# Side-chain swaps in a minibinder against a helix-turn-helix protein

The target is a helix-turn-helix domain-containing protein from Enterobacterales.

Target sequence: MNTIVCRAMVFTWWIIVVMENLNKTVAFIIKKYRHEASFSQEELSDLANIHRTYLSQIERGLKCPTLHVLNDLSKALRIPLSVIIREMELYELQNK

Starting binder sequence: PSKAEKEATIKALRKARKAFHFKVKNFFDGEEYDEDEEVSEEEYEKLGKKLDKYKNMESFLGYIARLYKFFVRETNKLIAEVEAA

Folding the sequences together gives this model.
Amino acid sequence: MNTIVCRAMVFTWWIIVVMENLNKTVAFIIKKYRHEASFSQEELSDLANIHRTYLSQIERGLKCPTLHVLNDLSKALRIPLSVIIREMELYELQNK
Amino acid sequence: PSKAEKEATIKALRKARKAFHFKVKNFFDGEEYDEDEEVSEEEYEKLGKKLDKYKNMESFLGYIARLYKFFVRETNKLIAEVEAA
């Protein structure tokens, strides 16, 4: 077994895991605040001017929103973007 | 490692680096990427420099910026180590 090849494979898997965790973090926080506001995905997506399908993908952890879209979602939810970003940071710390 | 093992390993490292690059670039810039699109070493450095304004922030944005620079740096080190093996 080649040690450098093994280290490289582990590192590539780590990158993939990190990318998935970032998606999960965004998904959790957006879904949390949407439910607290009692919005359907249709209502929130309309308010944020995005397609409902895209919001569904975000909430399922399949896509990460752009920072611009995240800002539009925060406005639609009436939550400051800074609060949303702090919540994402806290969620990442819990999932270490 | 054999020549074939080195080539496959470097290919895997470059693929992972490219995937993360476009994830971060899309987050900040909103650009779609083509899976067949190549990313030059200059482009990796360019995005890393663009993200320098976030690197000391105590926030998710700072976390993403630091993670990007870390992953690009470490992947480049591993590629060099595999080439030298």
């Amino acid at each position: 077994m080649n040690t450098i090849v093994c280290r490289a494979m582990v590192f590539t898997w780590w990158i993939i895991v990190v990318m998935e965790n970032l998606n999960k973090t965004v998904a959790f926080i957006i879904k949390k605040y949407r439910h607290e506001a009692s919005f359907s995905q249709e209502e929130l997506s309309d308010l944020a001017n995005i397609h409902r399908t895209y919001l569904s993908q975000i909430e399922r952890g399949l896509k990460c929103p752009t920072l611009h879209v995240l800002n539009d979602l925060s406005k639609a939810l009436r939550i400051p973007l800074s609060v949303i970003i702090r919540e994402m940071e806290l969620y990442e710390l819990q999932n270490k | 490692p054999s020549k074939a093992e080195k080539e496959a390993t470097i290919k895997a490292l470059r693929k992972a680096r490219k995937a993360f690059h476009f994830k971060v670039k899309n987050f900040f810039d909103g650009e779609e990427y083509d899976e067949d699109e190549e990313v030059s070493e200059e482009e990796y450095e360019k995005l890393g420099k663009k993200l320098d304004k976030y690197k000391n922030m105590e926030s998710f944005l700072g976390y993403i910026a630091r993670l990007y620079k870390f992953f690009v740096r470490e992947t480049n080190k591993l590629i060099a180590e595999v080439e030298a093996a």

All structures and binding outcomes described here are computed predictions, and none has been measured.

1. The first round makes the swap F28V in helix 1 of the starting binder, where phenylalanine rests against target L67. Predicted affinity falls, so the start remains the parent sequence, the best design so far. Valine hardly reaches target L67, and the binder's own L67 loses contact with target V18. The smaller side chain is probably too short for this site.

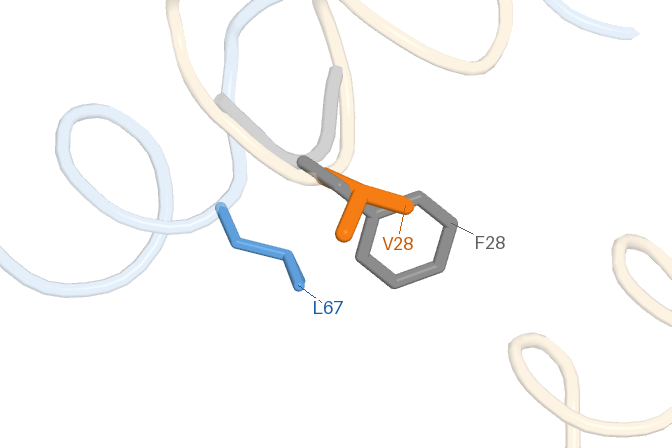
F28V beside target L67, with the old side chain in gray, the new one in orange and the target in blue. In every panel, a dashed line is a polar contact in that particular model; a bond that most other predictions lack is treated as absent in the text.

2. N26Y replaces a helix 1 asparagine that only grazes target C64 and T66. The swap is predicted to be neutral and is not kept. Tyrosine lies against target T66 and hydrogen-bonds to target Y54, but an exposed hydrogen bond may gain little over one made with water.

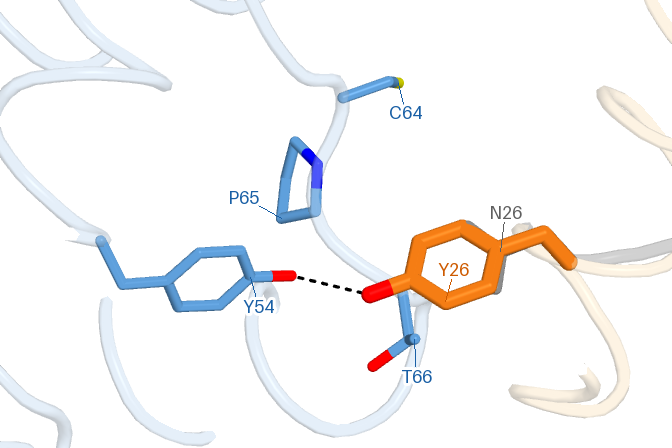
N26Y with target Y54, C64, P65 and T66.

3. G30Q adds a side chain to a loop glycine that brushes target T66. This variant ranks lower and is dropped. Although glutamine touches and hydrogen-bonds to target H68, the loop may need a backbone conformation that glycine adopts more easily.

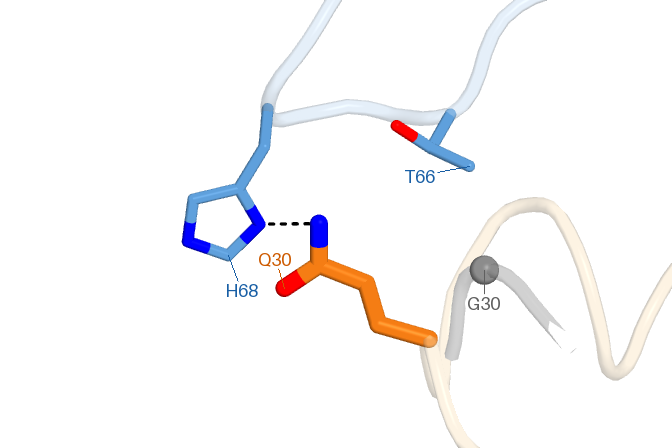
G30Q with target T66 and H68.

4. A19Y+Y63H changes a helix 1 alanine that sits against target M19 and a helix 3 tyrosine that skims target L22 and E92. Predicted binding is much weaker, and neither swap is retained. Binder Y19 still meets target M19, and H63 grazes only target L22. Binder A16 loses target I15, while binder K23 loses target L22 and N23. The bulky Y19 may push helix 1 away, but the two effects cannot be separated.

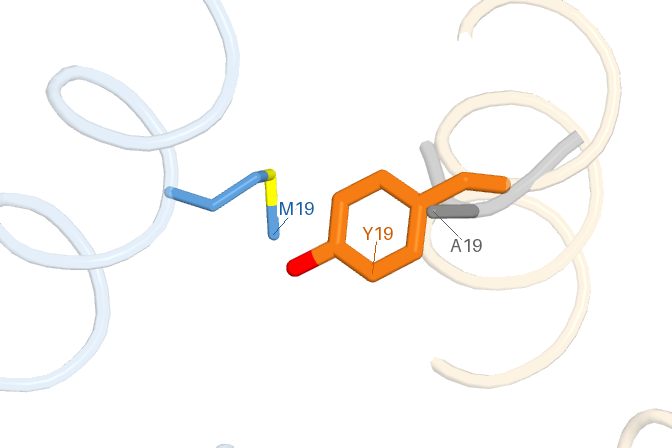
A19Y with target M19.

5. L78A shortens a helix 3 leucine that lies against target F11. The swap is predicted to be strongly deleterious, so leucine stays. Alanine makes no lasting target contact, and binder V82 parts from target I4. Leucine's nonpolar bulk probably holds this end of the helix against the target.

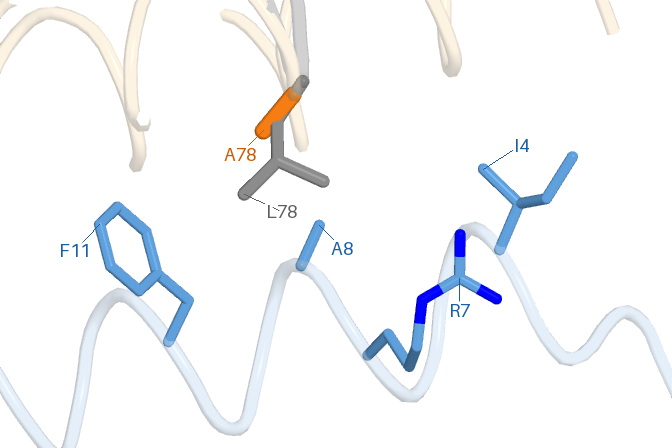
L78A with target I4, R7, A8 and F11.

6. K23D replaces a helix 1 lysine that runs along target M19 and L22 and hydrogen-bonds to target N23. Predicted affinity falls sharply, leaving the parent sequence unchanged. Aspartate keeps only a faint touch on target M19. Binder F27 gains target C64, but binder A16, A19 and F71 lose target I15, M19 and V18, respectively. A short acidic group probably cannot replace either lysine's long hydrocarbon stem or its hydrogen-bond donor.

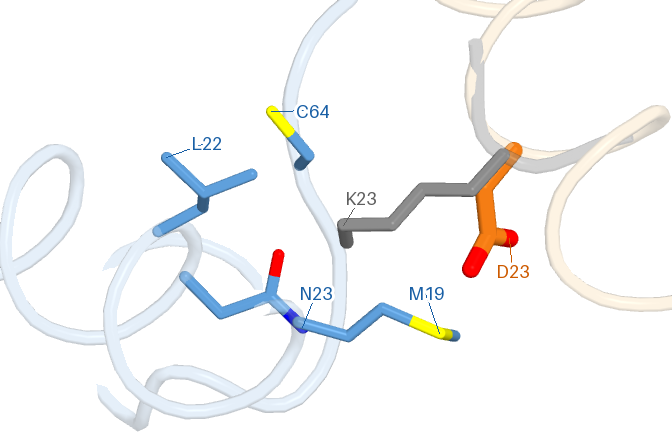
K23D with target M19, L22, N23 and C64.

7. L13I alters the branching of a helix 1 leucine that touches target A8 and T12. Predicted affinity is about the same, and leucine is retained. Isoleucine keeps target A8 but not T12, while binder T75 picks up target F11, perhaps offsetting the loss.

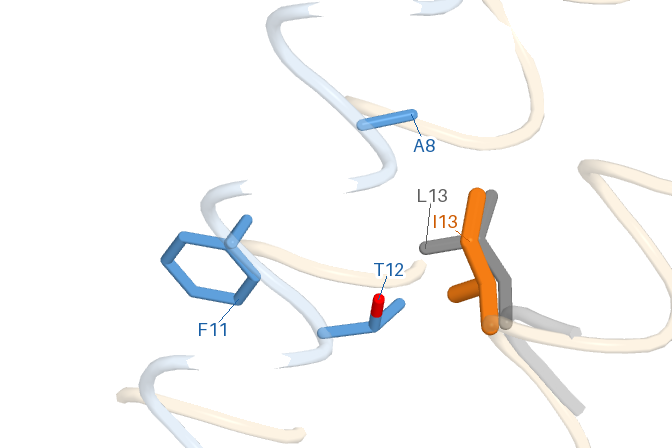
L13I with target A8, F11 and T12.

8. F71I exchanges a helix 3 phenylalanine that contacts target F11, I15 and V18. The swap is expected to enhance affinity and enters the parent sequence. Isoleucine sits against target W14 and I15, and binder L67 also reaches W14. A more compact hydrophobic side chain may let the helix settle better against the tryptophan.

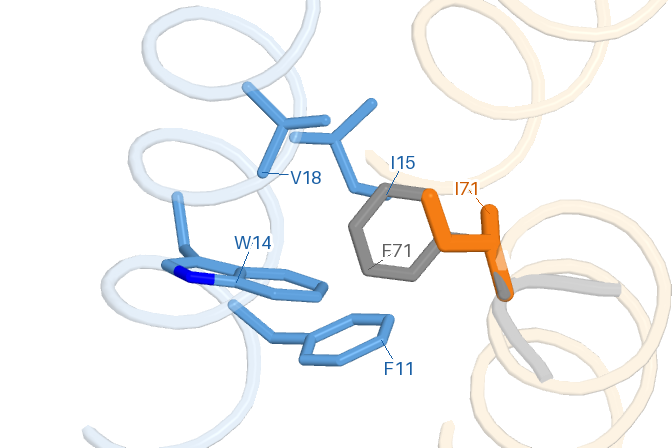
F71I with target F11, W14, I15 and V18.

9. The next round combines F27Y+I64F. In helix 1, F27 contacts target T66 and L67 and forms a backbone-to-backbone hydrogen bond with the latter; in helix 3, I64 touches target L22. The pair ranks far lower and is discarded. Binder Y27 keeps the hydrogen bond but rests on target C64 instead, while F64 still meets target L22. The added hydroxyl may displace the ring at position 27, though crowding at position 64 could also contribute.

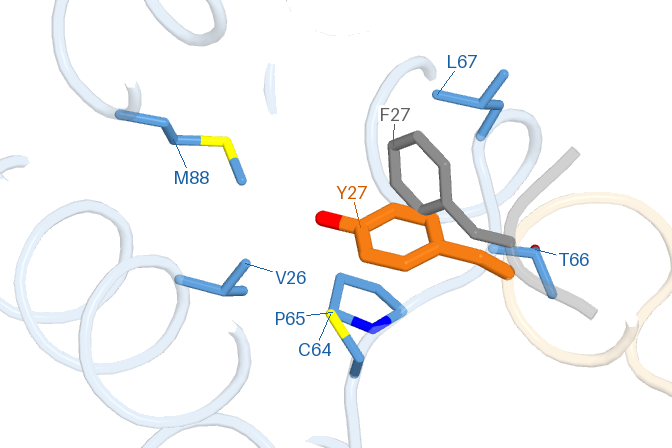
F27Y with target V26, C64, P65, T66, L67 and M88.

10. N26Y is now made in the parent sequence carrying I71, where asparagine again brushes target C64 and T66. Predicted binding is essentially unchanged, and the swap is set aside. Tyrosine again touches target T66 and hydrogen-bonds to target Y54, and binder Y63 gains target E92. Extra contacts need not improve a prediction.

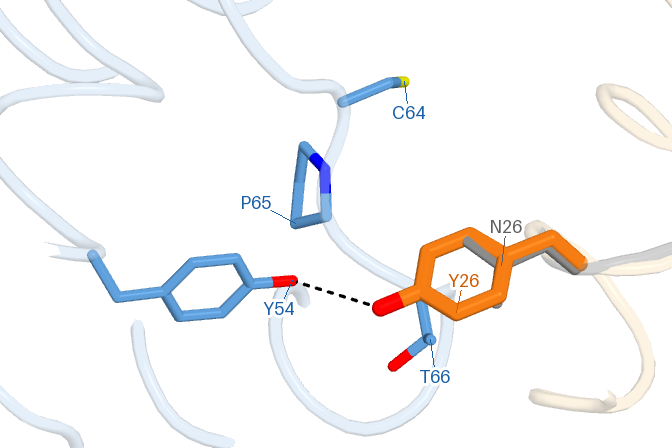
N26Y near target Y54, C64, P65 and T66.

11. N56K replaces a loop asparagine that has no persistent contact with the target. Predicted affinity rises, and K56 is carried forward with I71. Lysine makes no stable contact either, although binder Y63 gains target E92. That contact also appears in the neutral round 10, so the contacts do not explain the gain.

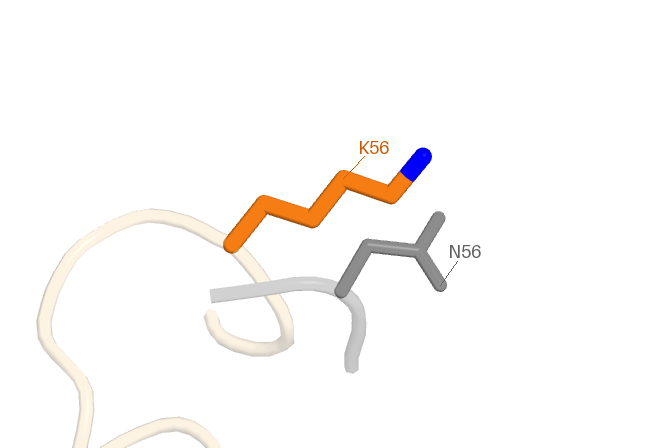
N56K, with no target residue close enough to be drawn.

12. F27L removes the aromatic ring that lies against target T66 and L67. The swap is expected to reduce affinity greatly, so phenylalanine stays. Leucine preserves both the packing and the backbone hydrogen bond with target L67 but loses target T66. Binder I64 gains target L22, and binder L78 loses target A8. The site seems to need the broad, flat surface of a ring as well as hydrophobicity.

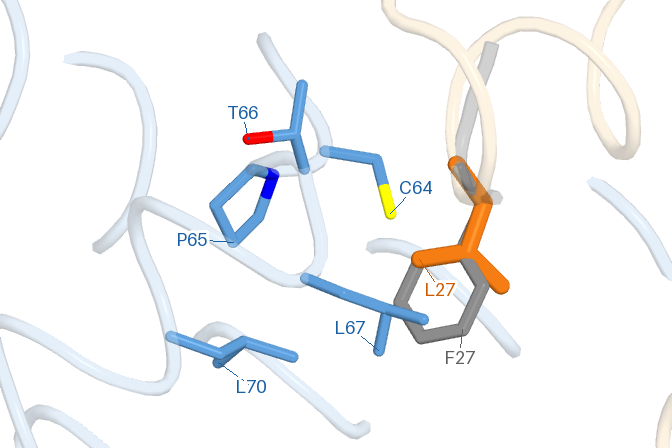
F27L with target C64, P65, T66, L67 and L70.

13. E81H changes a helix 3 glutamate that touches target I4 and forms a salt bridge with target R7. The variant ranks about level with the parent sequence and is not adopted. Histidine keeps the I4 contact without the salt bridge, suggesting that this charge pair contributes little.

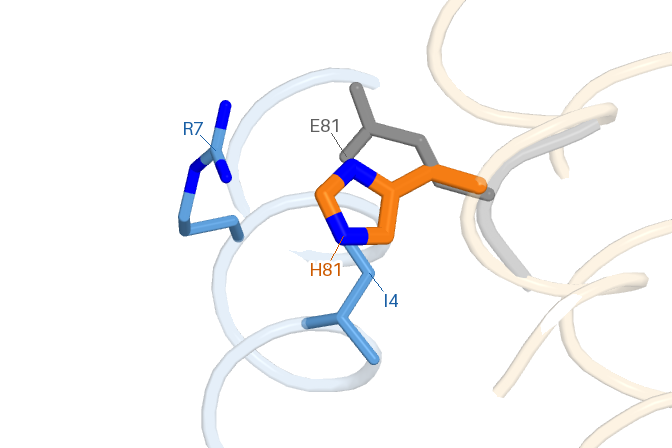
E81H with target I4 and R7.

14. L13Y puts an aromatic residue where leucine meets target A8 and T12. Predicted binding is weaker, and the swap is dropped. Tyrosine contacts target A8, F11 and T12 and hydrogen-bonds to the A8 backbone. However, binder P1, A12 and F70 lose target V5, M9 and F11, respectively. Since isoleucine is tolerated here, the larger ring may be wedging neighboring surfaces apart.

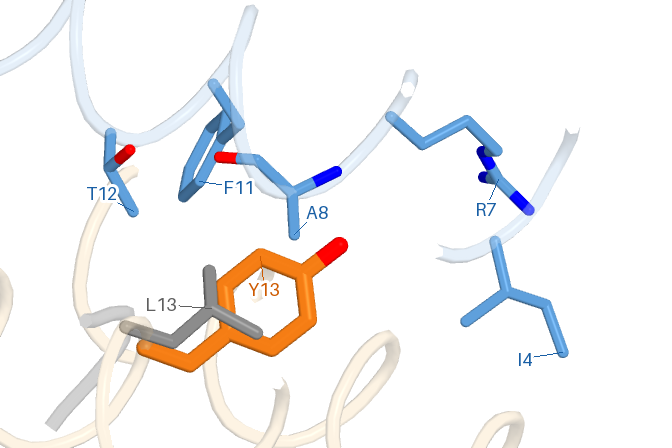
L13Y with target I4, R7, A8, F11 and T12.

15. V82L lengthens a valine that touches target I4 near the end of helix 3. The change is predicted to be neutral, and valine remains. Leucine still meets target I4, while binder L13 and A16 lose target T12. This edge of the interface appears to accept either aliphatic side chain.

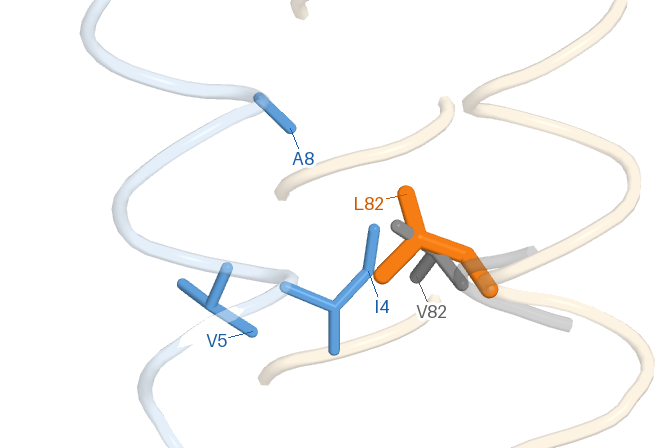
V82L with target I4, V5 and A8.

16. L61M replaces a helix 3 leucine that bridges target L67 and I85. It is predicted to be deleterious and is not kept. Methionine holds target L67 but loses target I85, while binder I64 gains target L22. Branched leucine probably fills this space better than a flexible, unbranched chain.

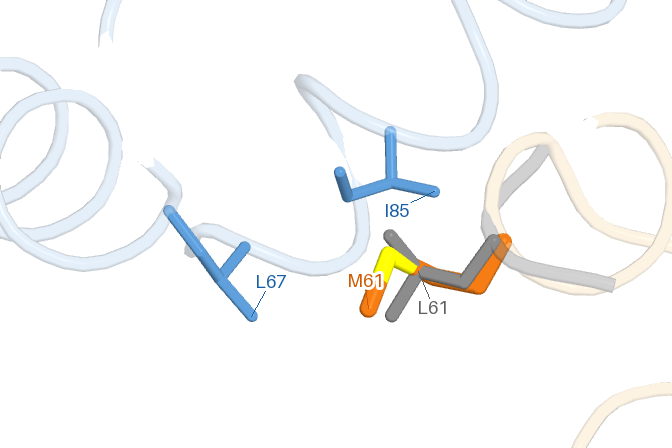
L61M with target L67 and I85.

17. A4K+N26Y changes two helix 1 residues: an alanine with no lasting target contact and the asparagine that grazes target C64 and T66. The pair is predicted to be beneficial, and both swaps are kept. Binder K4 makes no stable contact, while Y26 again touches target T66 and hydrogen-bonds to target Y54. Farther away, binder F60 loses target E89 but gains a backbone-to-backbone hydrogen bond with target I85, and binder R66 forms a salt bridge with target E89. The binder may therefore sit a little differently. N26Y alone is neutral in earlier parent sequences, but neither swap is tested alone in this one, so the credit belongs to the pair.

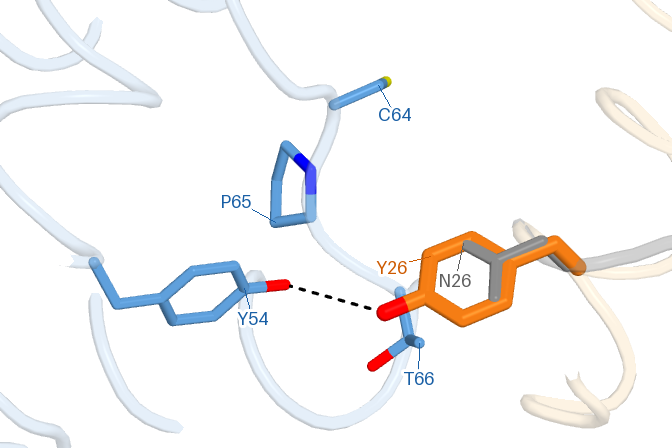
N26Y alongside target Y54, C64, P65 and T66.

The best design overall carries A4K+N26Y+N56K+F71I. It ranks far higher than the start, and its interface is predicted with confidence.

Final binder sequence: PSKKEKEATIKALRKARKAFHFKVKYFFDGEEYDEDEEVSEEEYEKLGKKLDKYKKMESFLGYIARLYKFIVRETNKLIAEVEAA

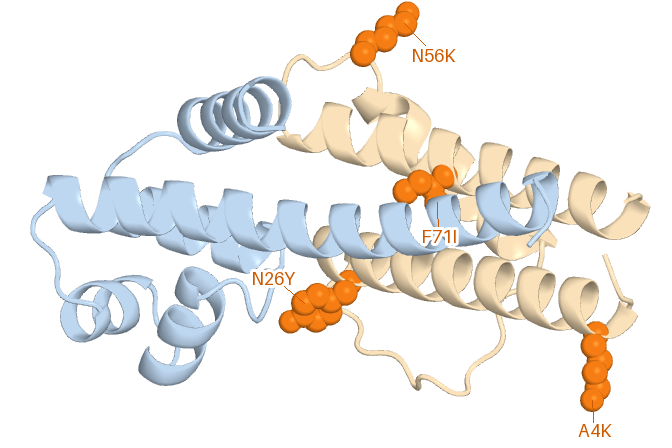
The whole final complex, with the target in pale blue, the binder in pale orange and side chains that differ from the start as orange spheres.

Against this target, the predictions favor closely fitted, largely nonpolar packing from binder helices 1 and 3. In helix 1, they favor phenylalanine at positions 27 and 28 against target L67, and lysine at 23 to span target M19 and L22 and reach N23. Position 13 suits a medium aliphatic residue, and the loop at 30 prefers glycine to glutamine. In helix 3, they favor leucine at 61 between target L67 and I85, isoleucine at 71 against target W14 and I15, and leucine at 78 on target F11. Binder positions 81 and 82 are more tolerant. Binder K56 and the pairing of K4 with Y26 are also favored, for less clear reasons.

The predictions argue against shrinking binder residues 27, 28 or 78, and against aspartate at 23, tyrosine at 13 or methionine at 61. A19Y+Y63H and F27Y+I64F are disfavored as pairs. They give little reason to trade existing packing for a new side-chain hydrogen bond.